Q: How does a binder cover a helical surface where oily side chains lie among polar and charged ones? The target is a Methanobrevibacter nucleotidyltransferase substrate binding protein-like protein.

Target sequence: MEKTLAEEEKLNIYPITKSYELFSHSLIFYDQLEKRIENNPNSKDNEILANVGKSAVIGGFKLFFDQLITIMRKYIEYEDGRDECATYKCFFRTAGEKGLIDDFYKWMEFYRARDSVSEAPYSDEAVNNICLIAKEFDIYAKKIIAVLEEKILEM

Starting 65-residue minibinder: MSYEEAKELARRALSGEDFEPSGSPPFMDFVDAVLDSDLTDKEKEDLIVQVFFAGELGEEEELLR

Here is the predicted structure of the unmutated complex.
């Protein structure tokens, strides 16, 4: 498929590379802090380290999730023109029909997690849930990045 | 060290060549310096998180405001 410069400028996935690196690094940082806590169980600093790790993951998750939604919306608009979805339920069904995602219900779960931290202060439940799902979200996000890269080559 | 001194240390480190964010050994040295400071626990948490994101995003001035 032949691509024009204008089409390449319309769907550029490289902005999500930076946000994915941040999210990925937040997971690495969180794991390093957890290991430090495990190795030094009596340290007076452990509550600070646990809170720092959780905050890093939440921040990375929020930014990366939002960037993924943005690029997915741009792809749908490239294919169909203006996106007419008013709800995330509609949006994720459309994304599934376009082959961007393969599990509507899992993506709704990720959206609910994102929504639970839209306004501070965050509940302990919301924070812990995001930390629990973060590695699973990473798996799903890698799949959509790979799909987007393939679709850009087809444009 | 005071909170304002810790912020200035973070600003200088992020503008220099000594910090690599994301849990690297130089970043963990910064973390240890903050933990050893006279900051409150919340100030320590906030500063470490702010510097983490500033370093990863390259937005040191916006995040340290």
């Amino acid at each position: 498929m032949e691509k024009t410069l204008a089409e390449e400028e319309k769907l550029n996935i490289y902005p999500i590379t930076k946000s994915y690196e941040l999210f990925s690094h937040s997971l690495i940082f969180y794991d390093q802090l957890e290991k430090r806590i495990e190795n030094n169980p009596n340290s007076k600093d452990n509550e600070i380290l646990a809170n720092v790790g959780k905050s890093a993951v939440i921040g990375g998750f929020k930014l990366f999730f939002d960037q993924l939604i943005t690029i997915m919306r741009k792809y749908i608009e490239y294919e169909d023109g203006r996106d007419e979805c008013a709800t995330y339920k509609c949006f994720f069904r459309t994304a599934g029909e376009k082959g961007l995602i393969d599990d509507f219900y899992k993506w709704m779960e990720f959206y609910r997690a994102r929504d639970s931290v839209s306004e501070a202060p965050y509940s302990d439940e919301a924070v812990n849930n995001i930390c629990l799902i973060a590695k699973e979200f990473d798996i799903y996000a890698k799949k959509i990045i790979a799909v987007l890269e393939e679709k850009i080559l087809e444009m | 060290m005071s909170y304002e001194e810790a912020k200035e240390l973070a600003r200088r480190a992020l503008s220099g060549e000594d910090f690599e964010p994301s849990g690297s050994p130089p970043f963990m040295d910064f973390v240890d310096a903050v933990l050893d400071s006279d900051l409150t626990d919340k100030e320590k948490e906030d500063l470490i998180v702010q510097v983490f994101f500033a370093g990863e995003l390259g937005e040191e001035e916006e995040l340290l405001r």

A: It has to bury hydrocarbon while leaving polar groups a partner or access to water. All structures and outcomes here come from computed predictions, not measured affinities. Each trial makes substitutions in the best binder so far, called the reference.

Q: Is complex formation favoured by Asp32→Glu, Leu35→Lys, Phe52→Leu and Phe53→His?

A: It is predicted to be strongly disfavoured, with no reliable pose. In the reference, Phe52 lies against target Leu22, His25, Ser26, Phe29 and Ala56, and Phe53 against target Leu22, Ala56 and Gly59. Disturbing that cover may be costly, though the other substitutions could contribute.

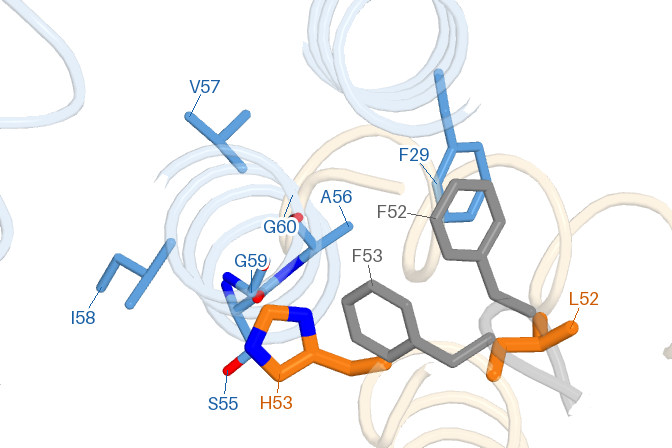
Phe53→His and Phe52→Leu, overlaid on the reference pose near target Phe29 and Ala56, with old side chains gray, new ones orange and target residues blue. Throughout, dashed lines are the polar contacts of just the one model drawn; a bond that most other predictions lack is treated as absent in the text.

Q: Where does Leu14→Phe, Asp41→Ser, Glu56→Asn land?

A: On par in the predictions, so the reference stays. Ser41 still meets target Ile48, Asn56 keeps the hydrogen bond to target His25, and position 14 makes no lasting contact.

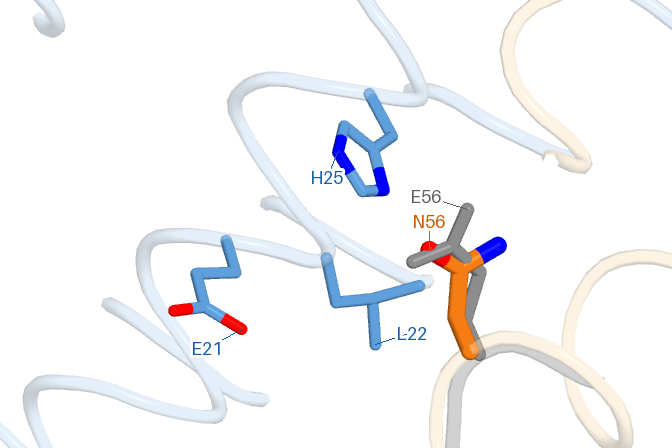
Glu56→Asn beside target Leu22 and His25.

Q: How would you classify Met28→Phe, Glu45→Gln, Glu56→Asn?

A: Neutral for predicted affinity. Phe28 rests on target Phe29 and Gln32, where methionine only grazes the surface. Both amides preserve the acids' hydrogen bonds, suggesting neither charge is essential.

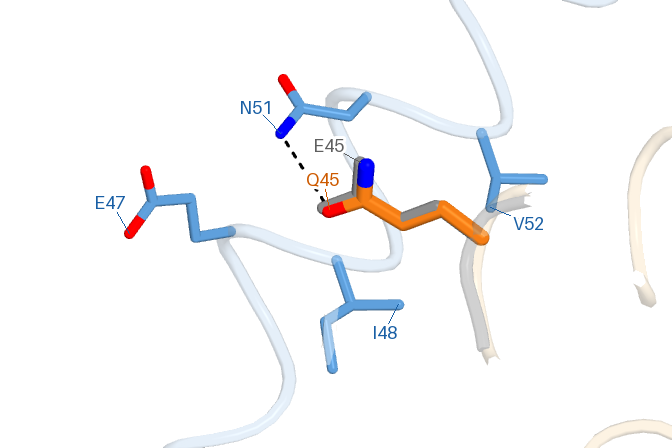
Glu45→Gln near target Ile48, Asn51 and Val52.

Q: Do Asp32→Ser, Glu56→Lys and Leu57→Lys impair binding?

A: No, predicted binding holds, in a shifted pose. The salt bridge to target Arg36 becomes a hydrogen bond, Lys57 leaves target Leu22, and Lys56 bonds to the backbone of target Lys18 despite their like charges. Added packing on target Phe29 and Leu49 may compensate.

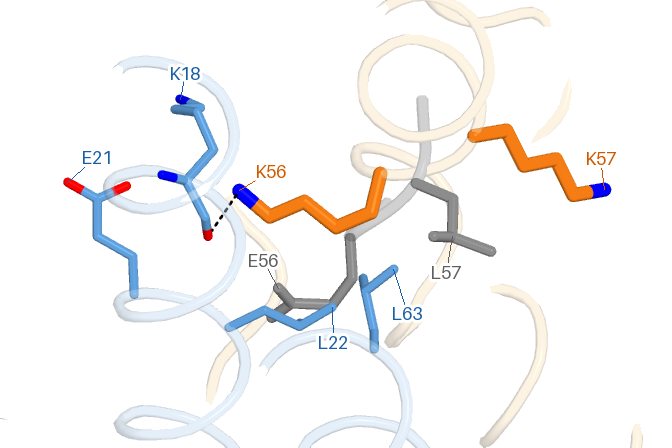
Glu56→Lys and Leu57→Lys near target Lys18 and Leu22, with the old binder overlaid on the new pose.

Q: Do Gly23→Ala, Ile48→Tyr and Phe53→His favour the complex?

A: They strongly disfavour it in the model, leaving no trustworthy pose. Tyrosine may crowd target Val52, which binder Ile48 touches, and polar histidine may suit Phe53's nonpolar patch poorly.

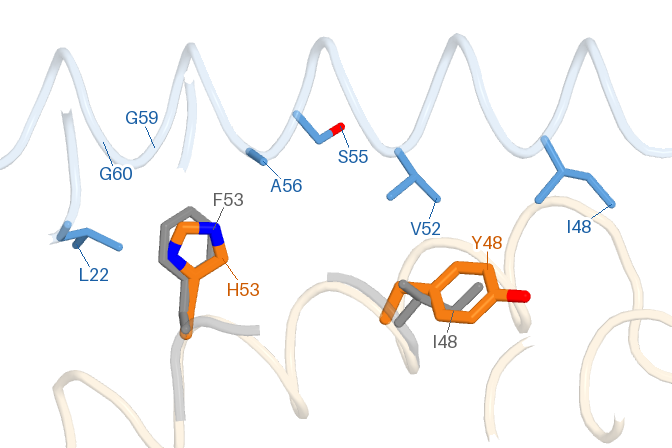
Phe53→His and Ile48→Tyr, overlaid on the reference pose near target Val52 and Ala56.

Q: Where does Ser22→Glu, Leu35→Met, Glu56→Val fall?

A: Level with the reference, as computed. Glu22 trades target His25 for Ile28 and Gln32, and Met35 also reaches target Leu49. Valine loses the hydrogen bond to target His25 but still packs there, while its backbone bonds to target Lys18.

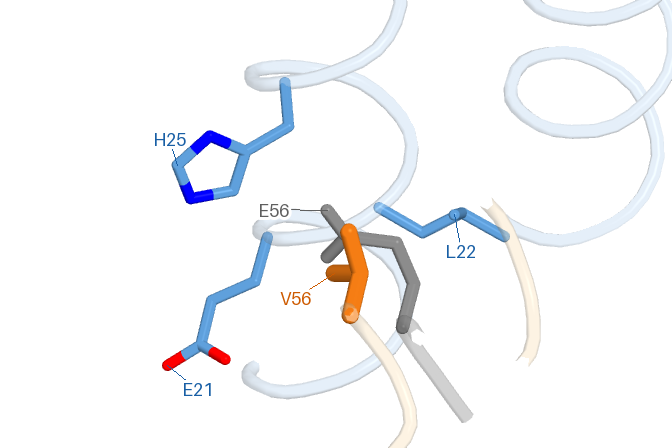
Glu56→Val beside target Glu21, Leu22 and His25.

Q: What class fits Met28→Trp, Leu35→Phe, Val49→Ala, Phe52→Leu?

A: Sharply affinity-reducing, by prediction. No dependable pose emerges, but shrinking binder positions 49 and 52 could leave gaps, and the larger rings could clash.

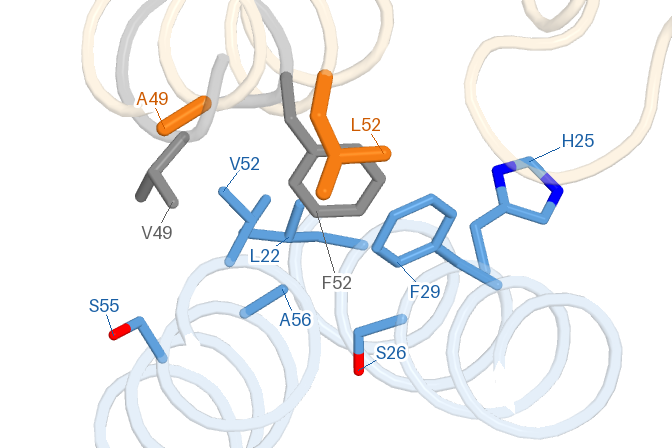
Phe52→Leu and Val49→Ala with target Phe29, Val52 and Ser55.

Q: Does binding suffer with Val31→Gln, Leu35→Ile and Phe52→Asn?

A: Yes, severely in the prediction, and the pose is uncertain. A small polar amide is probably a poor replacement for Phe52's broad ring, though that substitution is not isolated.

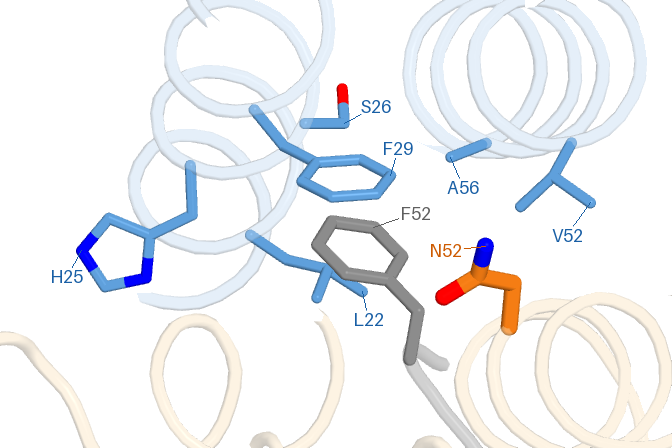
Phe52→Asn among target Leu22, His25 and Phe29.

Q: Is association favoured by Gly23→Phe, Asp41→His and Glu45→Ser?

A: It is predicted to be unaffected. Phe23 keeps its backbone bond to target Gln32 and adds packing on target His25 and Ile28, perhaps offsetting serine's lost bond to target Asn51. His41 still touches target Ile48.

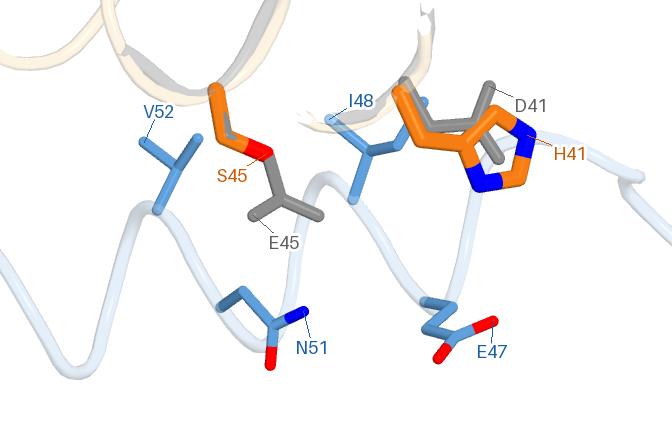
Glu45→Ser and Asp41→His near target Ile48 and Asn51.

Q: Where does Lys44→Gln, Val49→Gln, Phe53→Tyr, Glu56→Asp land?

A: Below the reference in predicted binding. Gln49 and Tyr53 hydrogen-bond to target Ser55, but packing fades between position 44 and target Ile48, 49 and target Val52, and 53 and target Ala56. New polar bonds may not repay lost nonpolar contact, since polar groups must first shed water.

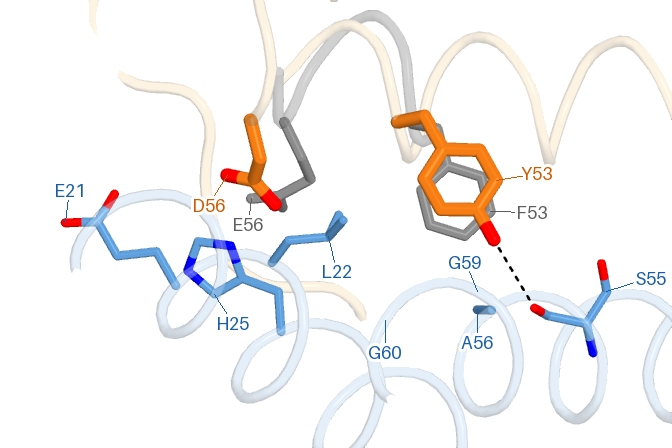
Phe53→Tyr and Glu56→Asp near target Leu22, His25 and Ser55.

Q: How do you classify Ala13→Val, Met28→Phe, Asp41→Ser, Glu56→Asn?

A: Affinity-enhancing, by prediction, and it becomes the reference. Phe28 now covers target Phe29, Gln32 and Leu33, and binder Leu35 gains target Leu49. Ser41 and Asn56 keep the earlier contacts, while Val13 has no steady partner. All but Val13 appear in earlier neutral trials, so no single substitution earns the credit.

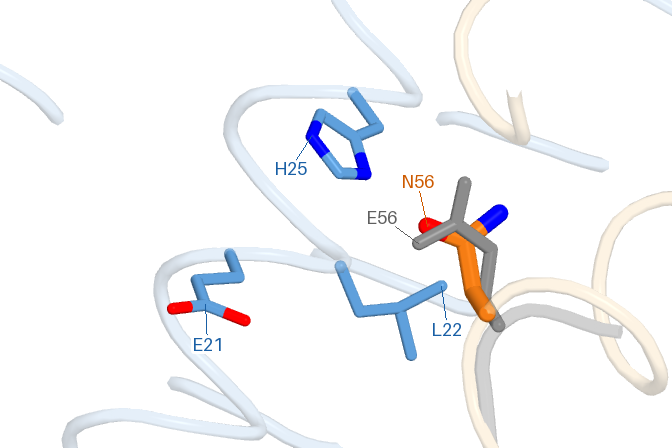
Glu56→Asn with target Glu21, Leu22 and His25.

Q: Do Ser41→Ala, Ile48→Val, Phe52→Val and Leu57→Tyr impair binding?

A: Yes, modelled binding drops steeply. Of the ring's partners, binder Val52 retains only target Phe29, and Tyr57 merely brushes target Leu22. Ala41 and Val48 keep their contacts, so the missing ring is a likely cause.

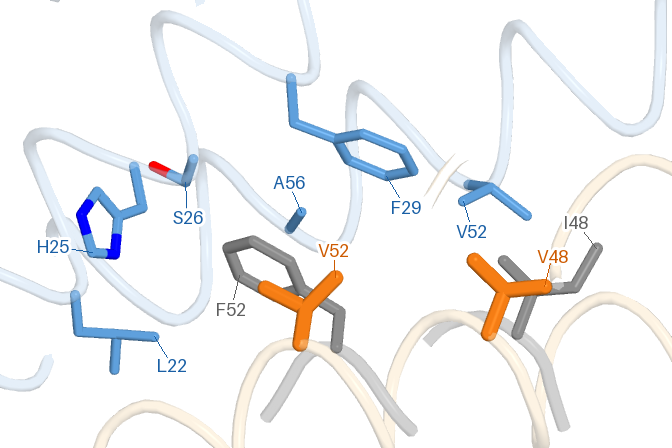
Phe52→Val and Ile48→Val facing target Phe29 and Val52.

Q: Is the complex favoured by Ser22→Val, Lys44→Trp, Glu45→Gln and Asn56→Leu?

A: It is computed to be heavily disfavoured. Leu56 loses the bond to target His25, and Gln45 leaves target Ile48 and switches its bond from target Asn51 to Ser55. Val22 and Trp44 keep their partners. Gln45 and a nonpolar residue 56 are tolerated earlier, so the contacts explain this drop poorly.

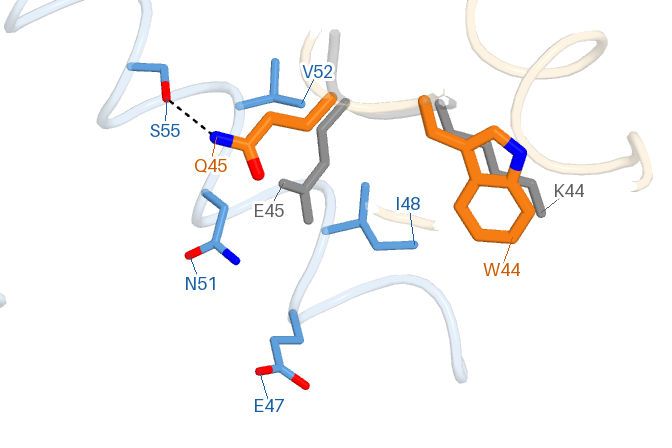
Glu45→Gln and Lys44→Trp near target Ile48, Asn51 and Ser55.

Q: Where does Pro21→Ser, Phe52→Ile, Phe53→Tyr stand?

A: Far below the reference, as predicted. Ile52 reaches only target Phe29, which binder Phe28 no longer covers. Tyr53 gains hydrogen bonds to the target backbone, apparently too little to replace the lost packing.

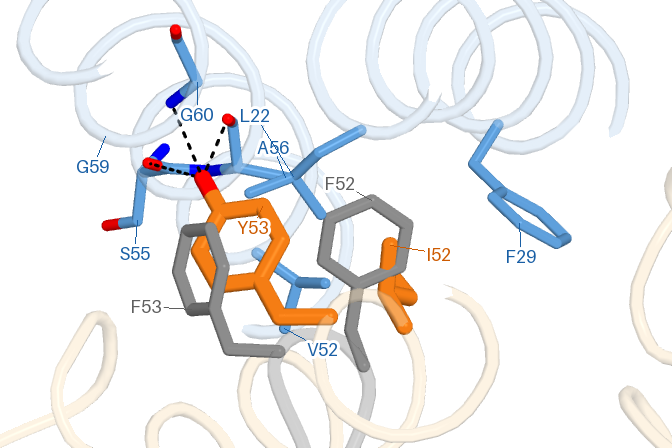
Phe53→Tyr and Phe52→Ile near target Phe29, Ala56 and Gly60.

Q: Which class suits Pro21→Arg, Ser22→Pro, Phe28→Met, Val51→Tyr?

A: Affinity-reducing in the model. Methionine only skims the patch that Phe28 covers, supporting a role for that ring. However, Pro22 also exchanges target Ile28 for Phe29. Arg21 and Tyr51 find no steady partners.

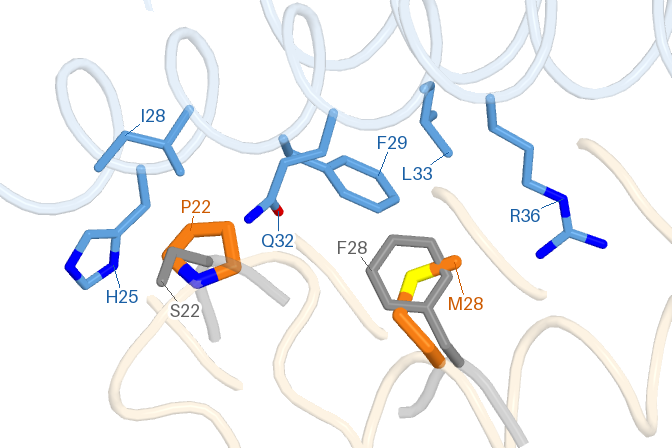
Ser22→Pro and Phe28→Met near target His25, Phe29 and Leu33.

Q: Do Glu8→Arg, Asp36→Asn and Glu45→Gln impair binding?

A: No, they improve predicted binding, giving a new reference. The contacts do not explain why: Gln45 keeps glutamate's partners, and positions 8 and 36 have no steady ones. A less negative binder might be more comfortable near target Asp45 and Glu47.

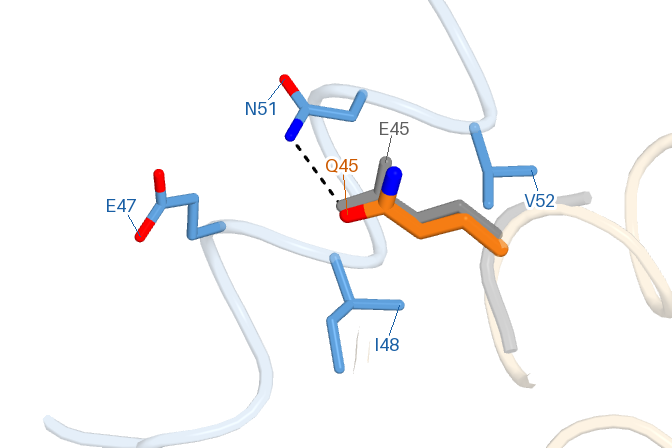
Glu45→Gln beside target Glu47, Ile48 and Asn51.

Q: Do Pro21→Asn, Pro26→Ser and Gln50→Phe favour complex formation?

A: They are predicted to disfavour it. None touches the target much, but binder Ser22 loses its packing and its bond to target Gln32, bonding instead to the backbone of target His25. Removing prolines may loosen the loop.

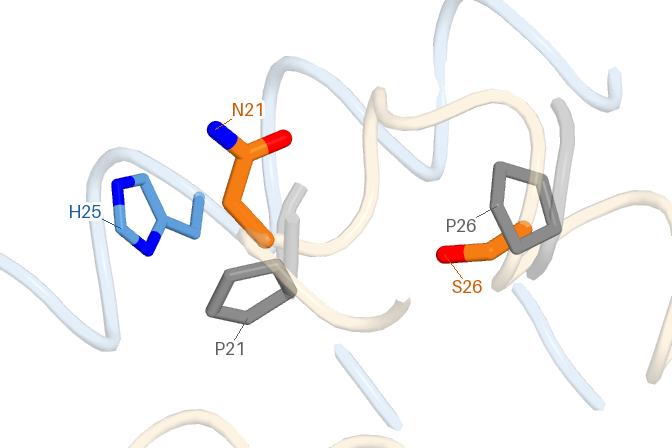
Pro21→Asn and Pro26→Ser with target His25.

Q: Where does Pro21→Ala, Phe27→Trp, Leu35→His, Val49→Pro land?

A: Far below the reference in the predictions. Trp27 still meets target Phe29, but His35 loses target Ile48. Pro49 keeps its contacts yet may distort the helix, where binder Gln45 stops packing against target Asn51 and Val52.

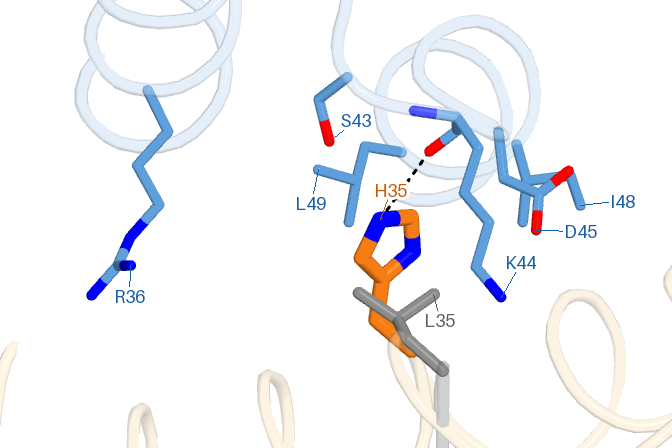
Leu35→His near target Asp45, Ile48 and Leu49.

Q: Which design is best overall?

A: The one carrying Glu8→Arg, Ala13→Val, Met28→Phe, Asp36→Asn, Asp41→Ser, Glu45→Gln and Glu56→Asn. It has a confidently modelled interface and is predicted to bind far better than the start.

Its sequence: MSYEEAKRLARRVLSGEDFEPSGSPPFFDFVDAVLNSDLTSKEKQDLIVQVFFAGNLGEEEELLR

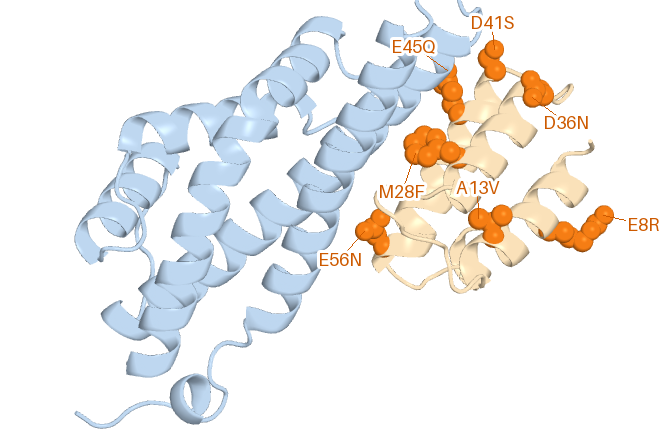
The final complex, with the target pale blue, the binder pale orange and substituted side chains as orange spheres.

Q: What does this target want from a binder?

A: The predictions favour phenylalanines at binder positions 52 and 53, over target Leu22 and Ala56, and probably at 28, against target Phe29 and Leu33. Binder Phe27, Leu35, Ile48 and Val49 extend this nonpolar face. Around it, Gln45 and Asn56 hydrogen-bond to target Asn51 and His25, Asp32 pairs with target Arg36, and the loop backbone meets target Gln32. Binder positions 41, 45 and 56 accept varied side chains.

Every trial replacing binder Phe52, Phe53 or Val49, or removing Pro21, fares worse, though always alongside other substitutions. The predictions therefore favour keeping the rings and the loop's proline, and avoiding trades of nonpolar packing for extra hydrogen bonds.